# Nanobody mutations against a Bacillaceae HPr domain-containing protein

The starting design is a 121-residue nanobody that rests its framework against the strands of an HPr domain-containing protein from Bacillaceae. All structures and binding effects here are computed, not measured.

Target: MKQICSKKVKVTAKYTVNKALEIMQAAKSINSQLFLSKNGHTVQASGLSQLVSFFLTLKEGDSFLYIVEGADAESALNVITKDTAF

Starting design: QVQLVESGGGMVQPGGSLRLSCAASGFTFSDYDLSWVRRAPGKGPEWVSVISAGGGSTSYADSVEGRFTISRDNAKNTLYLQMNSLKPEDTALYYCAREGREDEPDGIDYWGQGTQVTVSS

In silico complex, binder last:
């Protein structure tokens, strides 16, 4: 059975390439697909350039949505939010 | 316990119509904005439409505007999506979603299991 869940994340510091790599590594540690979304614009956390481009649209104080889709999405979302905390 | 259960999906030819329903339980339905989000093969989640708690405000993605109509019946705790003039690119798993409270409009906190819509020629 496929599951989908999401969590809003607040941007507390400017994103760096290192943060994008952390998110990509966290996405590899789960068995679900991870997406980042803001204002209807969604990117998959599988490509560095797409993640960096997404982060360039973010300002400190903005929020975006982590979306996880897969068999164990709720557990995976908890792992992602802890591993990539700002 | 919050539950959202979608139904009404199926196979249809291009130009056809379908009406999706989402039955909600476990929360005060009339307090929440609701949305439809779809997941097409090879693509990420796409916001399709959003309706305000009272039903007075609606919004649509450009790709569906003029063809899809979102509505809600707060007496029946049910959200609807009327899909007309369907195209193959509308093929997706359609999720009913609850938006978080009004001060955080992009914060979906609960999702249904989805209903499959397939448009094939």
């Amino acid at each position: 059975m496929k599951q989908i869940c999401s969590k809003k994340v607040k941007v507390t510091a400017k994103y760096t390439v290192n943060k994008a790599l952390e998110i990509m590594q966290a996405a590899k540690s789960i068995n679900s697909q991870l997406f980042l979304s803001k204002n209807g614009h969604t990117v998959q956390a599988s490509g560095l350039s797409q993640l960096v481009s997404f982060f360039l649209t973010l300002k400190e104080g903005d929020s975006f949505l982590y979306i996880v889709e897969g068999a164990d999405a709720e557990s995976a979302l908890n792992v992602i939010t802890k591993d990539t905390a700002f | 316990q919050v539950q959202l259960v979608e139904s009404g999906g199926g196979m249809v030819q291009p130009g056809g119509s379908l009406r999706l329903s989402c039955a909600a339980s476990g929360f005060t339905f009339s307090d929440y904005d609701l949305s439809w989000v779809r997941r097409a093969p090879g693509k990420g989640p796409e916001w399709v439409s959003v309706i305000s708690a009272g039903g007075g405000s609606t919004s649509y993605a450009d790709s569906v505007e003029g063809r899809f109509t979102i509505s809600r019946d707060n007496a029946k705790n049910t959200l609807y999506l009327q899909m007309n003039s369907l195209k193959p690119e509308d093929t997706a798993l359609y999720y009913c979603a609850r938006e978080g409270r009004e001060d955080e409009p992009d914060g979906i906190d609960y999702w249904g299991q989805g209903t499959q819509v397939t448009v094939s020629s």

Residues are numbered sequentially along each chain, not by an antibody scheme. Binder R39 forms a salt bridge with target E69. Binder P45 lies against target F35 and I67, and its backbone hydrogen-bonds to T42. Binder Y95 and W111 both touch target I4, and W111 also meets I67 and hydrogen-bonds to S6.

Every mutation below is in the binder's CDR3 loop. Each mutant is built on and compared with the reference, the best design so far.

## E104→G/I108→V

Q: Binder E104 has no stable target contact, and I108 only grazes target S6. Is predicted binding preserved in the E104→G/I108→V mutant?

A: Preserved and improved, by prediction, so this becomes the reference. The pose shifts and V108's backbone hydrogen-bonds to target S6, while G104 stays unengaged. Binder P45 now leans on target T42, and binder E102 pairs with target K8. Smaller residues may let the loop settle better, but neither mutation can be credited alone.

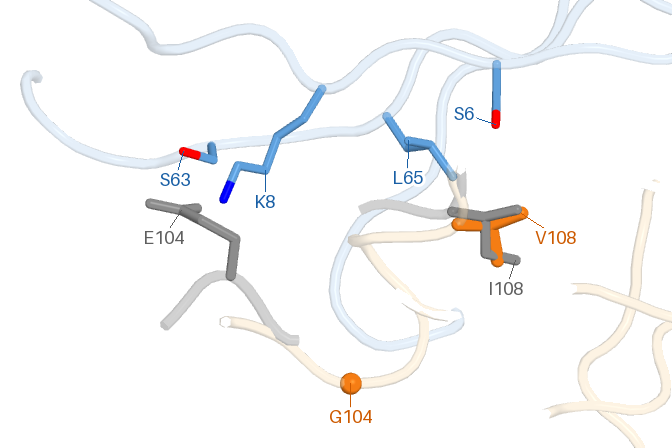
E104→G/I108→V, with old side chains gray, new ones orange, and target S6, K8, S63 and L65 blue. In every panel, a dashed line is a polar contact in that particular model; the text counts only contacts that most of the models share.

## V108→L

Q: Binder V108 holds target S6 through a backbone hydrogen bond. If the binder carried V108→L, would predicted binding get stronger?

A: No, it is predicted to weaken sharply instead. No reliable pose emerges. Leucine is longer and lacks valine's β-branching, which favors an extended backbone, so it may support that bond poorly.

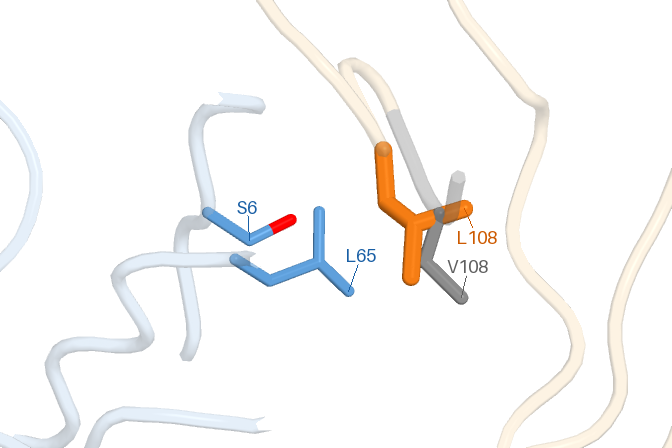
V108→L beside target S6 and L65.

## D106→A

Q: Binder D106 touches target K38 and hydrogen-bonds to the backbone of N39. Does D106→A do anything to predicted binding?

A: Yes, it greatly weakens modelled binding. Alanine makes no lasting contact, and binder R39, P45 and E102 lose contacts with target F35, T42 and K8, respectively. A methyl group cannot hydrogen-bond to N39, so the loop probably loses an anchor.

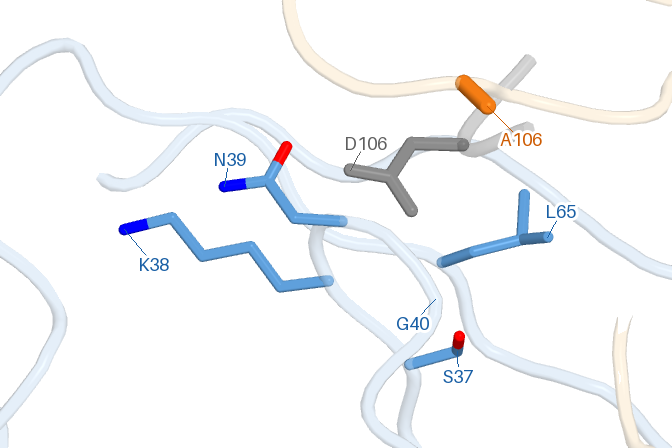
D106→A near target K38, N39 and G40.

## V108→Y

Q: The backbone of binder V108 bonds to target S6. Is predicted binding preserved in the V108→Y mutant?

A: No, it is predicted to be much reduced. The mutant cannot be placed with confidence, so crowding by the large ring is only a possible explanation.

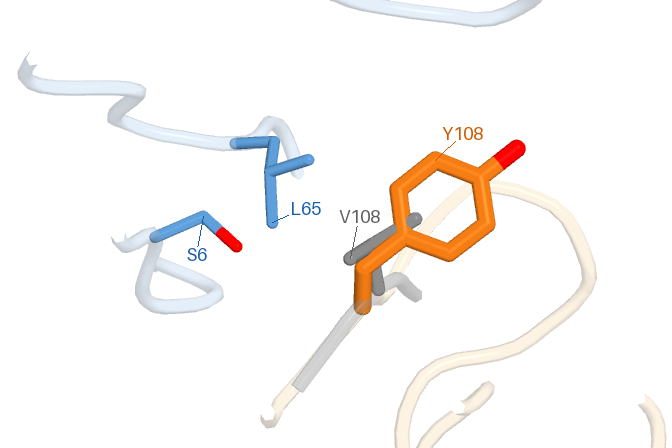
V108→Y beside target S6 and L65.

## V108→H

Q: If the binder carried V108→H, putting a polar ring where valine bonds to target S6, would predicted binding get stronger?

A: No, it is expected to weaken greatly. In a shifted pose, H108 touches target K7 and L77 and hydrogen-bonds to N78, while binder D109 takes over target S6. Binder R39 loses contacts with target Q33, F35 and E69, a cost the new interactions apparently cannot repay.

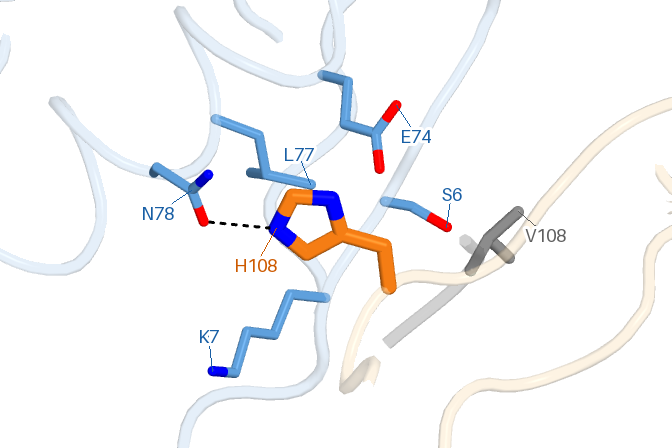
V108→H near target S6, K7, L77 and N78, with the reference overlaid on the mutant's pose.

## E102→W

Q: Binder E102 forms a salt bridge with target K8. Does E102→W affect predicted binding at all?

A: Yes, computed binding is far weaker. W102 finds no steady partner and the pose shifts: binder V108 moves to target L77, leaving S6 to binder D109. Either the lost charge or the added bulk could displace the loop.

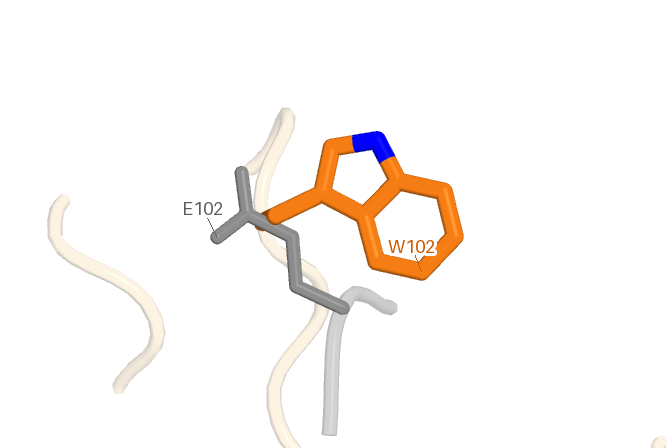
E102→W, with the reference overlaid on the mutant's pose and no target residue close enough to draw.

## V108→E

Q: V108→E puts an acid at the binder position that bonds to target S6. Is predicted binding preserved?

A: No, it falls steeply in the prediction. There is no dependable pose to explain why, though a longer, charged side chain may fit poorly where compact valine sat.

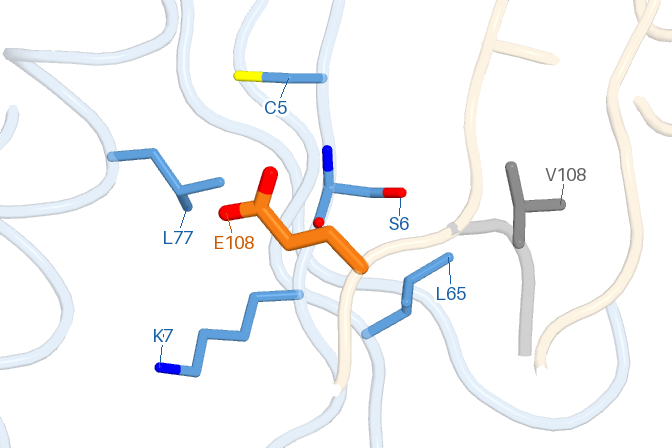
V108→E overlaid on the reference pose, near target S6, K7, L65 and L77.

## V108→R

Q: If the binder carried V108→R, giving target S6's backbone partner a long, positive side chain, would predicted binding get stronger?

A: No, it is predicted to become far weaker. The pose shifts, and R108 forms a salt bridge with target E74, hydrogen-bonds to N78 and touches K7 and L77. As with histidine, binder D109 takes target S6 and binder R39 loses several contacts. The new salt bridge seems a poor trade for the framework's fit.

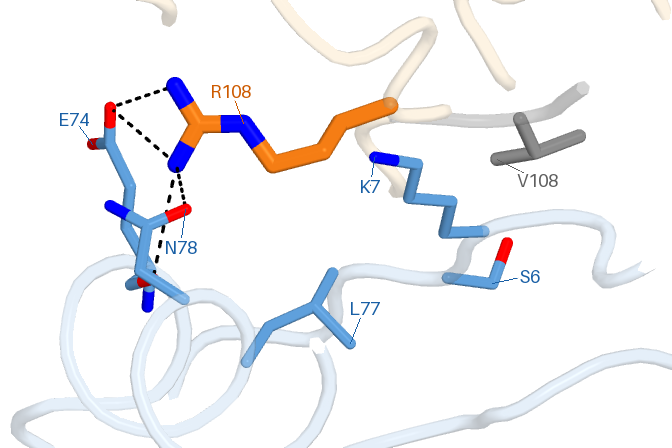
V108→R near target K7, E74, L77 and N78, with the reference overlaid on the mutant's pose.

## D106→W/V108→F

Q: Binder D106 engages target K38 and N39, and binder V108 bonds to target S6. Does D106→W/V108→F do anything to predicted binding?

A: Yes, it severely weakens modelled binding. W106 lies against target N39 and G40, while F108 keeps the S6 bond and reaches target L65. However, the pose shifts, and binder P45, W47 and E102 lose contacts with target T42, I67 and K8, respectively. Bulk may unseat the binder, though this mutant cannot separate the two rings' effects.

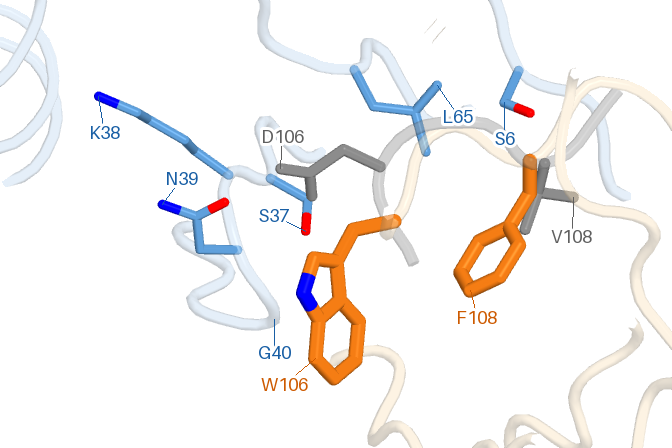
D106→W/V108→F near target S6, N39, G40 and L65.

## D106→Y/V108→L

Q: D106→Y/V108→L replaces the same binder residues, the partners of target K38, N39 and S6. Is predicted binding preserved?

A: No, computed binding is greatly reduced, with no trustworthy pose. V108→L was already damaging alone, so tyrosine's share is unknown.

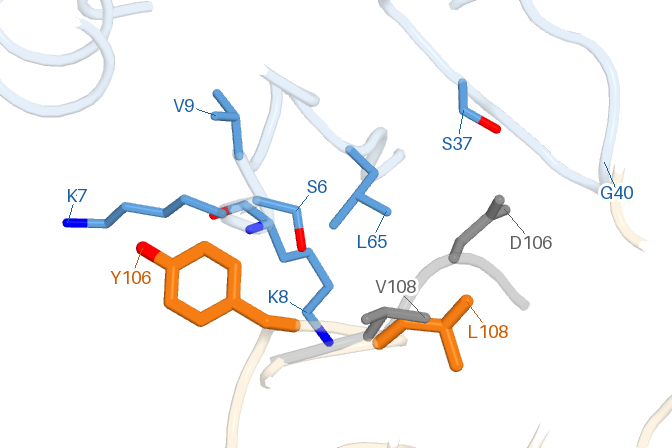
D106→Y/V108→L overlaid on the reference pose, near target S6, K8, S37, G40 and L65.

## D103→W/D106→E

Q: Binder D103 has no stable contact, while D106 holds target K38 and N39. If the binder carried D103→W/D106→E, would predicted binding get stronger?

A: No, it is expected to weaken sharply. Neither new residue engages the target steadily. The pose shifts, binder R39 and Y95 lose contacts with target E69, and the bridge to target K8 breaks. Losing the anchor at 106 plausibly contributes, but the tryptophan may too.

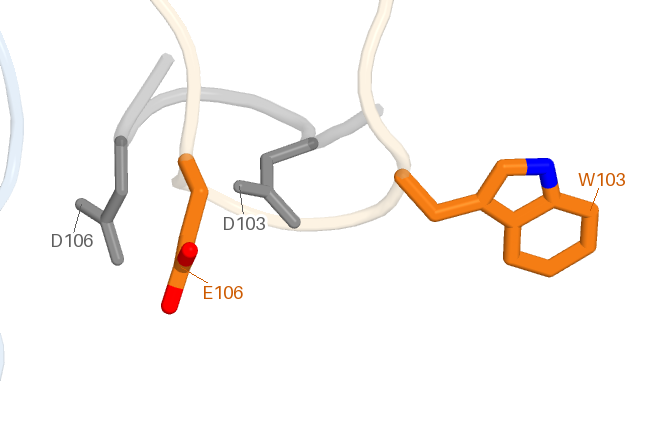
D103→W/D106→E, with the reference overlaid on the mutant's pose and no target residue close enough to draw.

## R101→S

Q: Binder R101 makes no lasting target contact. Does R101→S do anything to predicted binding at all?

A: Yes, it strengthens predicted binding and joins E104→G/I108→V in the reference. S101 is also unengaged, but binder P105 now rests on target N39 and G40, and binder D106 gains a salt bridge with target K38. Target K8 pairs with binder D103 in place of E102. The effect is probably indirect: removing a large positive residue may help the acidic loop settle near these lysines.

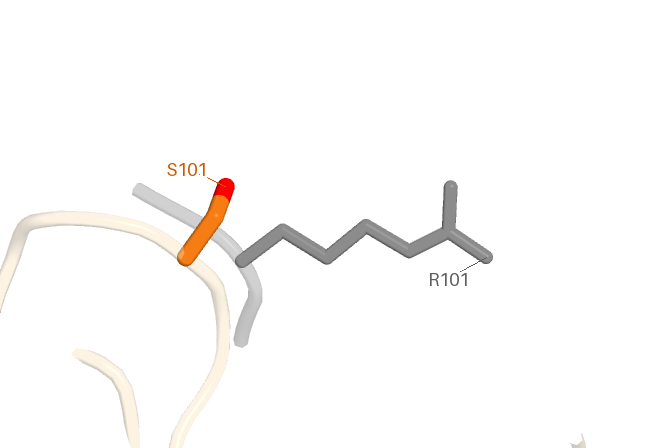
R101→S, with no target residue close enough to draw.

## D106→E

Q: Binder D106 now pairs with target K38 and bonds to the backbone of N39. Is predicted binding preserved in the D106→E mutant?

A: No, it is predicted to be reduced. E106 still touches K38 but makes neither bond, and binder P105 and W47 lose their contacts with the target's N39–G40 loop. The charge is unchanged, so the extra methylene probably misplaces the carboxylate.

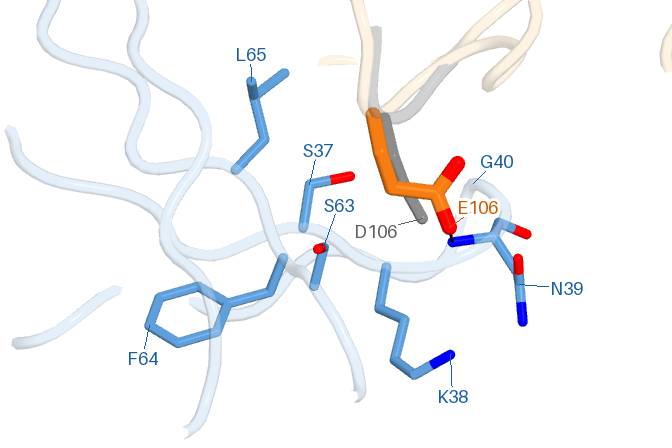
D106→E near target K38, N39 and G40.

## D103→L/V108→F

Q: Binder D103 pairs with target K8, and binder V108 bonds to target S6. If the binder carried D103→L/V108→F, would predicted binding get stronger?

A: No, modelled binding is far weaker, and the pose is uncertain. Leucine cannot form a salt bridge and phenylalanine adds bulk at 108, so either could be responsible.

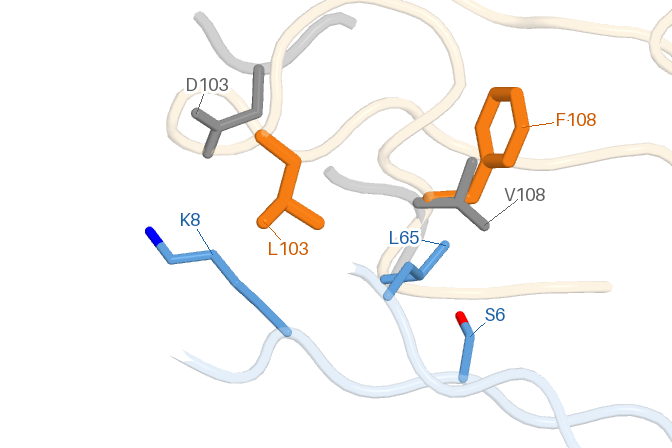
D103→L/V108→F near target S6, K8 and L65.

## D103→Y/D106→T

Q: Binder D103 and D106 form salt bridges with target K8 and K38. Does D103→Y/D106→T affect predicted binding?

A: Yes, it greatly weakens computed binding. Y103 only brushes K8, T106 touches target N39 without the hydrogen bond, and binder W47 leaves target G40. Losing both bridges is a likely cause, though their shares are unresolved.

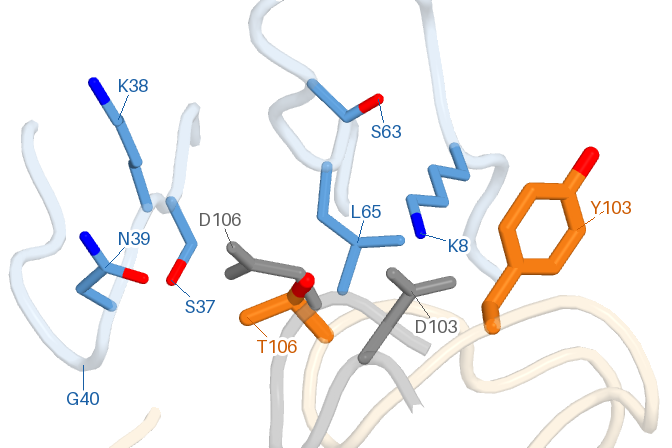
D103→Y/D106→T near target K8, K38, N39 and G40.

## D106→P/D109→L

Q: Binder D106 holds target K38 and N39, while binder D109 just skims target S6. Is predicted binding preserved in the D106→P/D109→L mutant?

A: No, it is predicted to drop steeply, and no reliable pose is found. Proline's constraint on the backbone or the loss of two acids may disturb the loop.

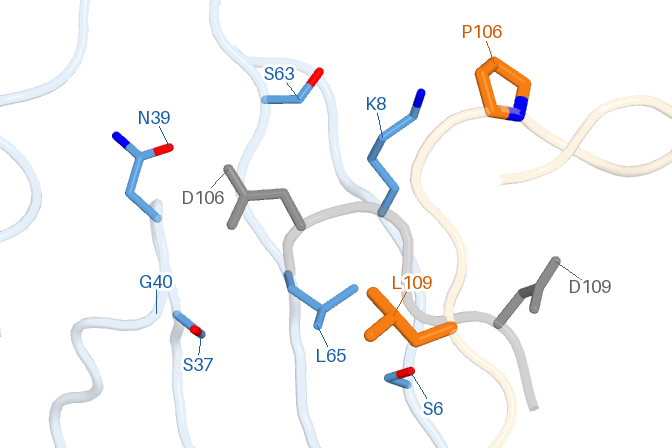
D106→P/D109→L overlaid on the reference pose, near target S6, K8, N39 and G40.

## D106→W

Q: If the binder carried D106→W alone, replacing the aspartate that bonds to target K38 and N39, would predicted binding get stronger?

A: No, it is expected to stay about the same, and the reference keeps D106. W106 covers target N39 and G40 in place of binder P105, and binder W47 gains contact with target S37. This packing may offset the lost polar bonds, which alanine and glutamate did not manage. It also casts suspicion on F108 in D106→W/V108→F, although that mutant still carried R101.

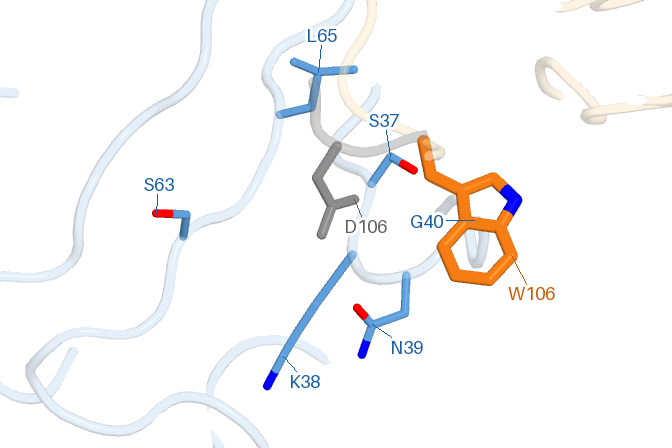
D106→W near target S37, K38, N39 and G40.

## R101→S/E104→G/I108→V

The best design overall carries these three mutations and is predicted to bind far better than the start. Its interface is modelled with moderate confidence.

Final design: QVQLVESGGGMVQPGGSLRLSCAASGFTFSDYDLSWVRRAPGKGPEWVSVISAGGGSTSYADSVEGRFTISRDNAKNTLYLQMNSLKPEDTALYYCAREGSEDGPDGVDYWGQGTQVTVSS

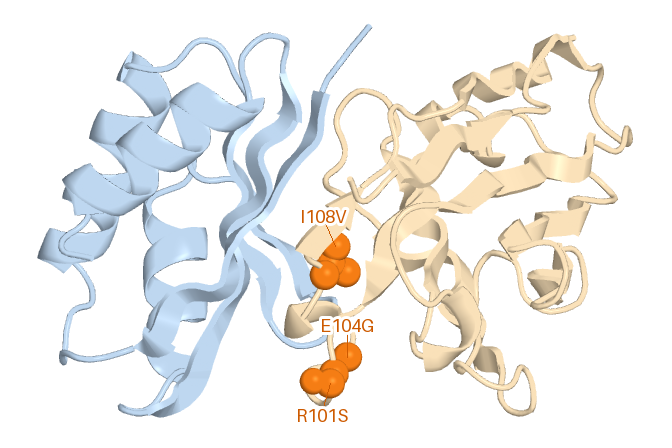
The final complex, with the target pale blue, the binder pale orange and side chains that differ from the start as orange spheres.

The predictions favor a framework seated on the target's strands. Binder R39 supplies a positive charge for target E69, while binder P45, W47, Y95 and W111 lay their rings over the hydrophobic surface of target I4, F35 and I67.

In CDR3, they favor compact valine at 108, with its backbone bonded to target S6. Position 106 does best gripping the target's N39 loop, through aspartate, which also pairs with target K38, or about equally through tryptophan. An acid at 102 or 103 for target K8 appears useful, as does serine over arginine at 101. Glycine at 104 is retained but was never tested alone.

The predictions argue against larger residues at 108, alanine or glutamate at 106, tryptophan at 102, and new loop contacts that come at the expense of the framework's fit.